Target, an archaeal Phage-Barnase-EndoU-ColicinE5/D-RelE like nuclease 2 domain-containing protein (possibly just one domain): MSFIFEIEDKSGRKIHLDKKQWEHIAKEHPEVNKLEYIEETLKNPLKITTYEYDDTIKYYYKYFKERKTTKYLMIIVKYLNGKGFIITAYFVRYIR

Starting binder, a 126-residue nanobody: EVQLVESGGGVVQPGGSLRLSCAASGFTISDYVMYWYRQAAGIERELIASIWKNGSTDYVDSVKGRFTISRDNSENTMYLQMNSLRAEDTGLYYCARLDFYLDEARGGDPREKLYWGQGTLVTVSS

In silico complex, binder last:
């Protein structure tokens, strides 16, 4: 499997984005149009929340002041054996 | 239509083995995070194993070393091999697919949805 990047989050956990998943994000959520948005959010999130029914799924949020309505990037990460994998990313109106 | 059909449940003695199957239709199983959950009588469903698109797996501690999640992409089927079964493993076993989406009808609200099968019953009794 080919990864586009591997990055450590603020806590030192390694998070991966593969080519197939980046192509999915770029196609379905075209406003997430720079990999550096993802990198900035994982390295310095405003908030990290946890999916209620699977504690290995984390939501990383960062505020983007230049945006008009959907001001938060939300990145969804699944952790498996201590490694993180980006499921998707999109801009949202609020932190849940 | 998304469908998940579990099979392979049955009655087995402690220390025994079973292999569960989850036949998926309406989607490609390797495109999603897939799960096995179980539910004993009187308690909530418990996540026990997960498999990511690339085949990476994770387990809760109570089953680690005894259960193995796997899949066969050519058969579009996920499996749970259960070894060294114990009475506390008794329950209804479900496979599940987790979706993430934006609810465009509600202004793009982020949502999650679990698709469940009907379950297959595993009974471990002496």
């Amino acid at each position: 499997m080919s990864f586009i990047f591997e990055i450590e989050d603020k806590s030192g956990r390694k998070i991966h984005l593969d080519k197939k998943q980046w192509e999915h994000i770029a196609k379905e959520h075209p406003e997430v149009n720079k990999l550096e948005y993802i990198e900035e959010t994982l390295k310095n999130p405003l908030k990290i929340t946890t999916y209620e029914y699977d504690d290995t799924i984390k939501y990383y949020y960062k505020y983007f002041k230049e945006r008009k309505t959907t001001k938060y990037l939300m990145i969804i990460v699944k952790y498996l054996n201590g490694k993180g994998f980006i499921i998707t990313a999109y801009f949202v109106r609020y932190i849940r | 239509e998304v469908q998940l059909v579990e099979s392979g449940g049955g009655v087995v003695q402690p220390g025994g083995s079973l292999r569960l199957s989850c036949a998926a239709s309406g989607f490609t199983i390797s495109d999603y995070v897939m799960y096995w959950y179980r539910q004993a009588a009187g308690i909530e469903r418990e996540l026990i194993a997960s498999i990511w698109k690339n085949g990476s797996t994770d387990y809760v501690d109570s089953v680690k070393g005894r259960f193995t999640i796997s899949r066969d992409n050519s058969e579009n089927t996920m499996y749970l091999q259960m070894n060294s079964l114990r009475a506390e493993d008794t329950g209804l076993y479900y496979c599940a697919r987790l979706d993430f989406y934006l609810d465009e009808a509600r202004g793009g609200d982020p949502r999650e949805k679990l698709y469940w099968g009907q379950g297959t019953l595993v009974t471990v009794s002496s």

The site lies mostly on the target's strands, where I57, I76, L80, F85, I87 and Y90 offer nonpolar surface alongside charged D18, K20, D54, K78 and R96. Below, residues belong to the binder unless marked as the target's. Numbering is sequential along each chain and follows no antibody scheme. All structures and changes in binding are computed predictions rather than measurements.

## Trial 1

In CDR2, W52 rests against target L80, F85, I86 and I87. What does W52F do?

Predicted affinity falls sharply, and the binder cannot be placed reliably. In these surroundings, the smaller ring may cover the hydrophobic patch too poorly.

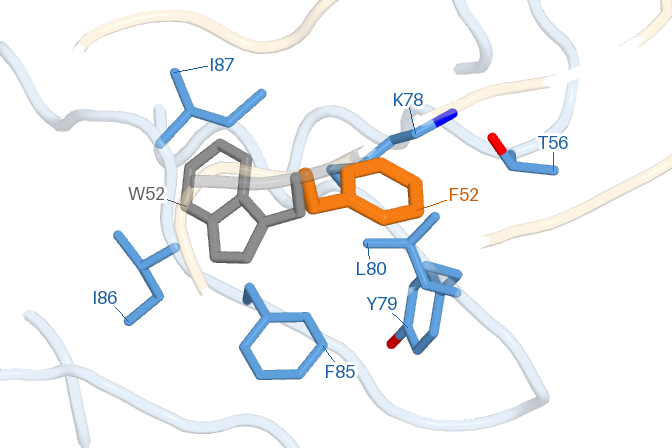
W52F on the earlier pose near target L80, F85 and I87, with the old side chain gray, the new one orange and target residues blue. These views use one predicted model apiece and draw its polar contacts as dashes; a bond that most other predictions lack is treated as absent in the text.

## Trial 2

Next to W52 and its hydrophobic patch, the T57 backbone hydrogen-bonds to target N81. How does W52F/T57A fare?

Predicted binding is far weaker than for the starting design, with no dependable pose. Alanine at 57 evidently does not compensate for the smaller ring.

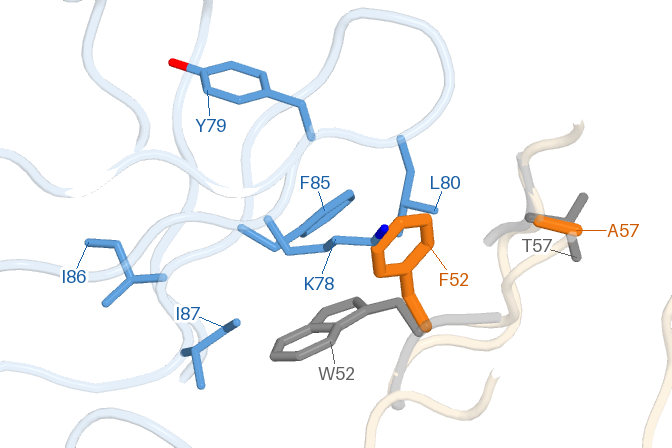
W52F/T57A on the earlier pose, near target L80, F85 and I87.

## Trial 3

In CDR3, L102 lies against target Y90, and P110 against target M74, Y90, V92 and R96. What follows from L102G/P110V?

The modelled interaction gets weaker. G102 only grazes target H29 and Y90, V110 just reaches target R96, and D109 loses its hydrogen bond to target Y94. Reduced packing around target Y90 is the likely cost.

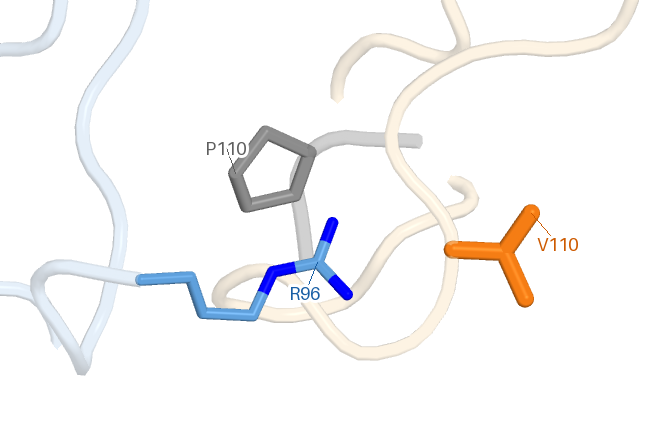
P110V near target R96, with the old binder laid onto the new pose.

## Trial 4

L102 contacts target Y90, while E112, also in CDR3, touches target Y51, hydrogen-bonds to target Y59 and forms a salt bridge with target R96. What about L102Y/E112V?

This pair is expected to reduce affinity greatly, and no reliable pose emerges. Valine cannot make glutamate's polar bonds, and tyrosine may crowd its neighbours; either could be responsible.

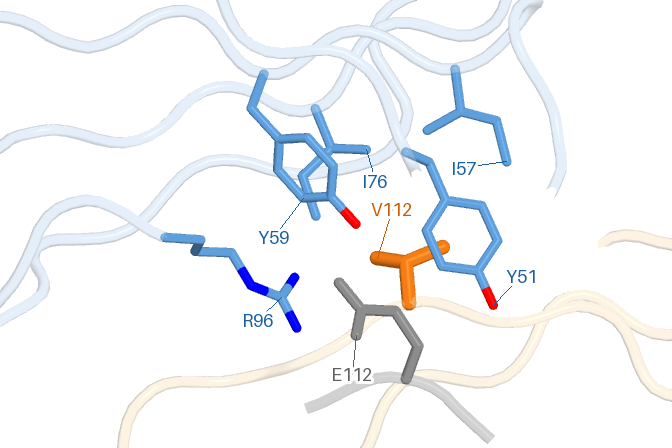
E112V near target Y51, Y59 and R96.

## Trial 5

What happens when L102E alone replaces the leucine beside target Y90?

Predicted affinity falls steeply, leaving the binding position uncertain. A carboxylate is probably costly to strip of water against an aromatic ring.

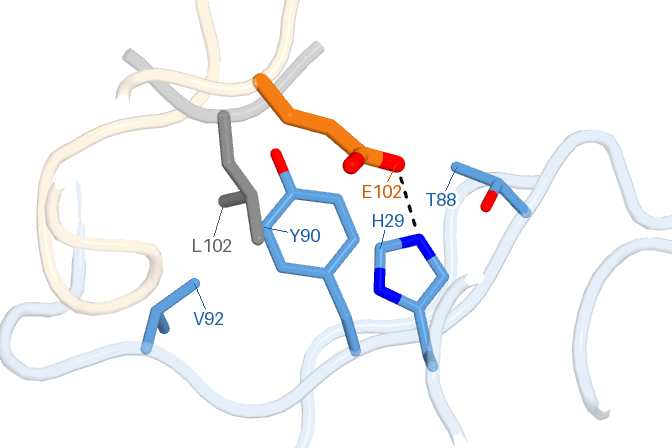
L102E near target H29, Y90 and V92.

## Trial 6

In CDR3, Y101 only brushes target Y90, and L114 target Y51. Does Y101L/L114A matter?

The modelled interaction gets much weaker, with no trustworthy pose. Such faint contacts do not explain the loss; one or both residues may support the loop's shape.

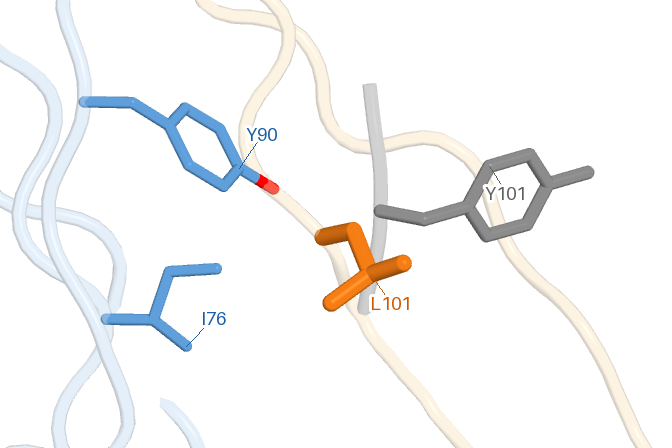
Y101L on the earlier pose, near target I76 and Y90.

## Trial 7

T57 holds target N81 through a backbone hydrogen bond. What does T57D bring?

Predicted affinity rises, and T57D is carried forward. D57 loses that bond and only skims target L80 and N81, so the contacts do not account for the gain.

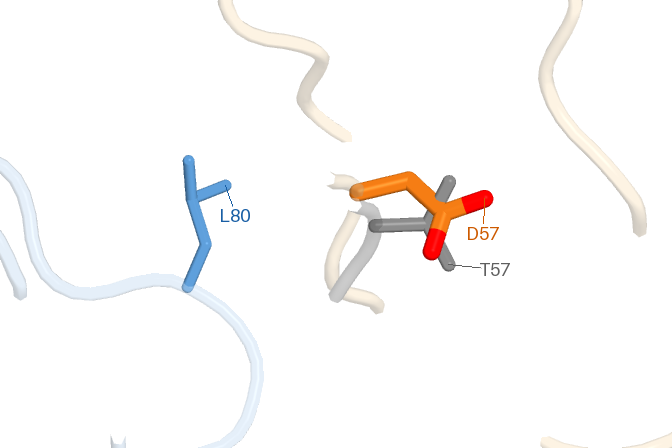
T57D near target L80.

## Trial 8

L102 leans on target Y90, and L114 lightly touches target Y51. How does L102Y/L114I compare with the best design so far?

Predicted binding is far weaker, and the pose is unresolved. A similar loss in trial 4 casts suspicion on the bulky tyrosine, although neither trial isolates it.

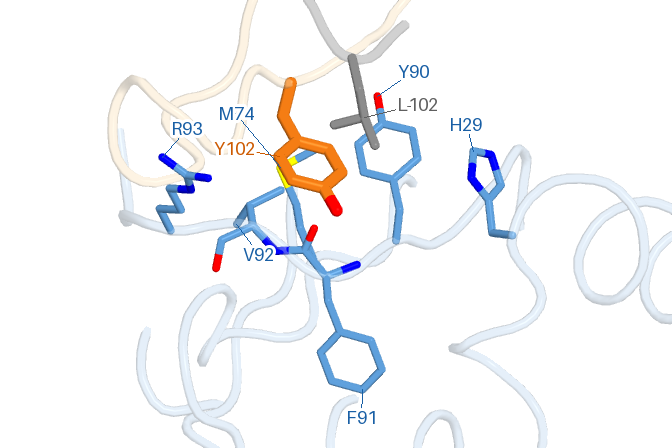
L102Y on the earlier pose, near target H29, M74 and Y90.

## Trial 9

Neither G55 in CDR2 nor G108 in CDR3 keeps a lasting contact with the target. What comes of G55D/G108N?

The modelled interaction gets stronger, and both substitutions are kept. Neither new residue engages the target consistently. Replacing flexible glycines may steady the loops, but their separate effects are unknown.

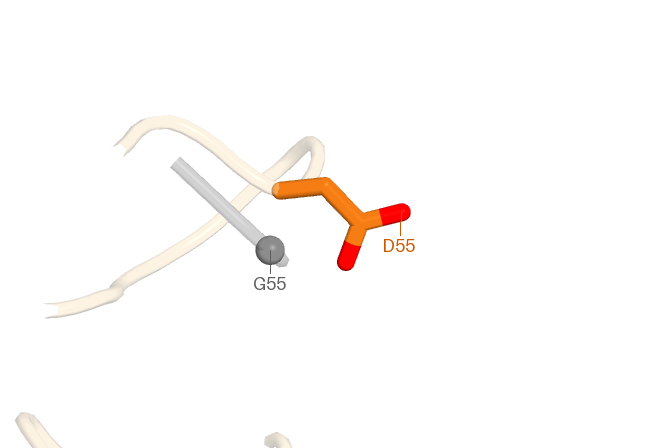
G55D, with no target residue close enough to draw.

## Trial 10

In the best design so far, V33 of CDR1 touches target K78 and I87, while W52 touches target Q21, L80 and F85. What does V33L/W52F do?

The pair is expected to enhance affinity, and both are carried forward. L33 rests on target K78, and F52 on target F85 and I87. Packing appears between D31 and target K20, K53 and target F85, and D58 and target N81. Y35 loses its packing against target D54, and P110 its backbone hydrogen bond to target R96.

W52F is damaging in trial 1, so context appears to matter. A larger residue at 33 may complement the smaller ring, though the substitutions kept earlier could also contribute.

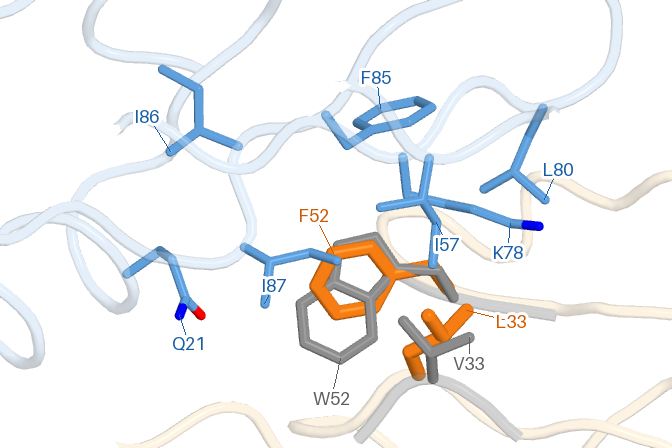
V33L/W52F near target K78, F85 and I87.

## Trial 11

K53 in CDR2 now lies against target D18, Q21 and F85, with a salt bridge to the first and a hydrogen bond to the second. L102 touches target H29 and Y90. How does K53W/L102V fare?

Predicted binding is weaker. W53 meets target Q21 and I87 without those polar bonds, and V102 keeps only target Y90. D31 also loses a salt bridge to target K20. The lost charge pairs and shorter reach at 102 plausibly outweigh gains elsewhere.

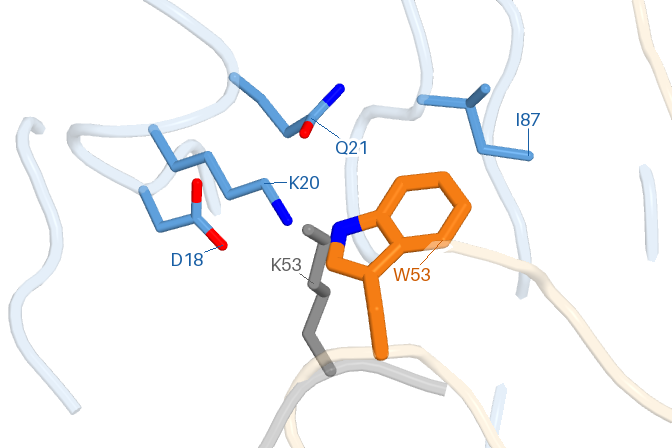
K53W near target D18, Q21 and I87, with the old binder laid onto the new pose.

## Trial 12

D57 skims target L80 and N81, and L98 in CDR3 sits against target Y51. What is the effect of D57S/L98F?

Predicted affinity falls a long way. S57 restores the backbone bond to target N81, and F98 adds target I57 and I87, but K53 loses its salt bridge to target D18. The larger ring may shift the binder unfavorably, and giving up D57 may cost as well.

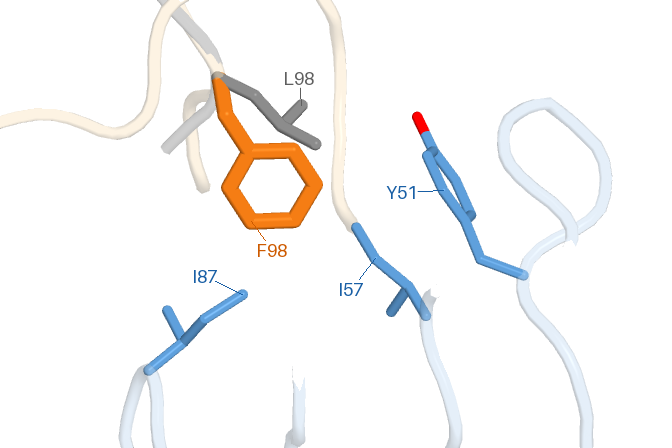
L98F near target Y51, I57 and I87.

## Trial 13

S56 in CDR2 touches target L80 and F85, while F100 in CDR3 nestles among target I57, Y59, I76 and I87. Where does S56R/F100L lead?

The modelled interaction gets far weaker. L100 retains only target I76 and I87. R56 adds target M1 and a salt bridge to target D18, against which K53 no longer packs. An underfilled hydrophobic patch is a likely cause, though arginine may also displace K53.

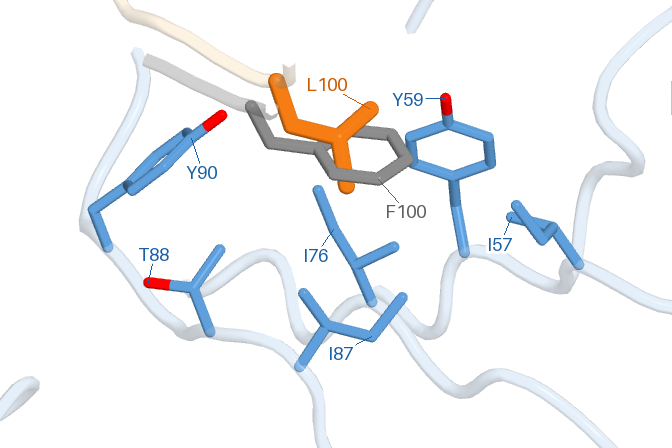
F100L among target I57, Y59, I76 and I87.

## Trial 14

K53 bonds to target D18 and Q21 and touches target F85; E112 touches target Y51 and hydrogen-bonds to target Y59. What does K53H/E112D change?

Predicted affinity falls. H53 hydrogen-bonds to target D18 and lies against target K20 and Q21, while the shorter D112 bonds to target Y51 instead. Losing lysine's salt bridge, glutamate's reach or both may explain the result.

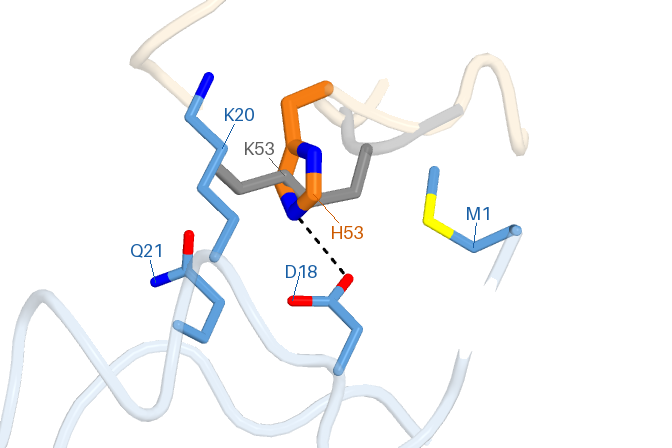
K53H near target D18, K20 and Q21, with the old binder laid onto the new pose.

## Trial 15

In CDR3, N108 and D109 currently have no persistent target partner. What happens with N108L/D109Q?

These substitutions are expected to reduce affinity. L108 grazes target T70 and Q109 grazes target Y94, while K53 loses its salt bridge to target D18 and D31 its packing against target K20. The effect may be indirect, through how the binder sits.

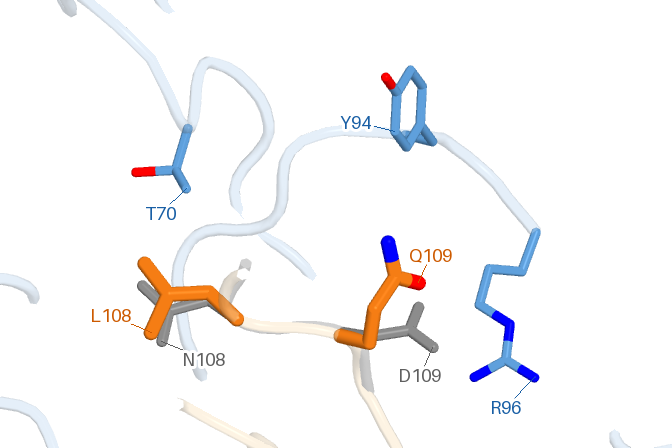
N108L/D109Q near target T70, Y94 and R96.

## Trial 16

K53 engages target D18, Q21 and F85, whereas N108 has no regular contact. How does K53H/N108G turn out?

Predicted binding is weaker. H53 again touches target K20 and Q21 and offers target D18 a hydrogen bond in place of a salt bridge. L102 loses target H29. Mostly uncharged histidine probably suits aspartate less well, and glycine may loosen CDR3.

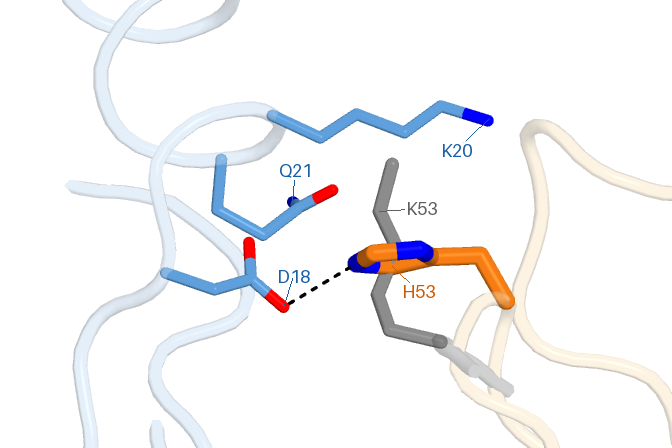
K53H beside target D18, K20 and Q21, with the old binder superimposed on the new pose.

## Trial 17

L102 meets target H29 and Y90, and P110 meets target Y90, V92 and R96. What results from L102I/P110E?

The modelled interaction gets much weaker. I102 keeps only target H29. E110 touches target M74 and Y90, hydrogen-bonding to the latter, but leaves target V92 and R96, and F100 loses target Y59. Changing leucine's branching and removing proline's rigid ring may distort the loop.

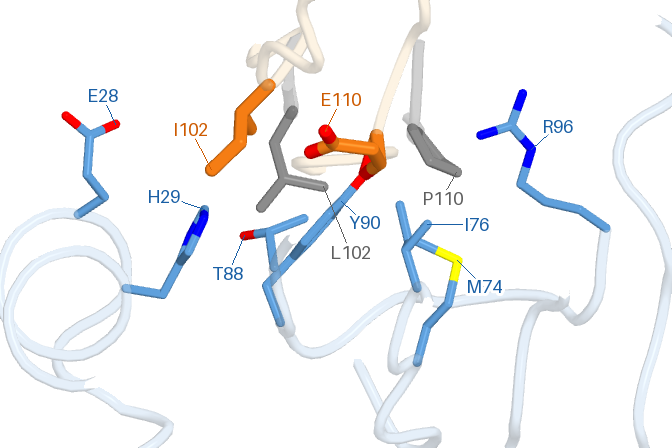
L102I/P110E near target H29, M74, Y90 and R96.

## What this target wants

The best design overall comes from trial 10 and carries V33L/W52F/G55D/T57D/G108N. Its modelled interface is confident, and its predicted binding is far stronger than at the start.

Final sequence: EVQLVESGGGVVQPGGSLRLSCAASGFTISDYLMYWYRQAAGIERELIASIFKNDSDDYVDSVKGRFTISRDNSENTMYLQMNSLRAEDTGLYYCARLDFYLDEARGNDPREKLYWGQGTLVTVSS

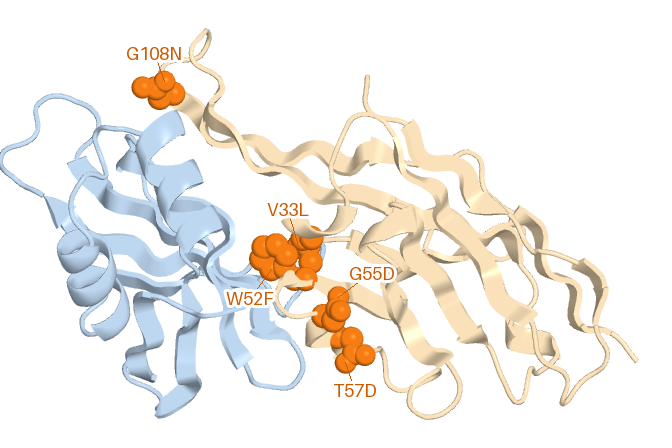
The final complex, with the target pale blue, the binder pale orange and side chains that differ from the start as orange spheres.

The predictions favor closely fitted nonpolar side chains in CDR3: L98 on target Y51, aromatic F100 among target I57, Y59, I76 and I87, and L102 and P110 around target Y90. They favor L33 and F52 together over target K78, F85 and I87, in a design that already has D55, D57 and N108, which themselves make little or no contact.

Around this core, the preferred model pairs K53 with target D18 and D31 with target K20. Y35, S50, D58 and E112 hydrogen-bond to target D54, K78, N81 and Y59, respectively.

The predictions argue most directly against glutamate at 102 and against W52F alone in the starting design. Paired substitutions also caution against enlarging L98, shrinking F100, or replacing K53, L102, P110, E112 or the lightly engaged Y101 and L114. Added contacts alone are a poor guide, since several variants gain them while predicted affinity falls.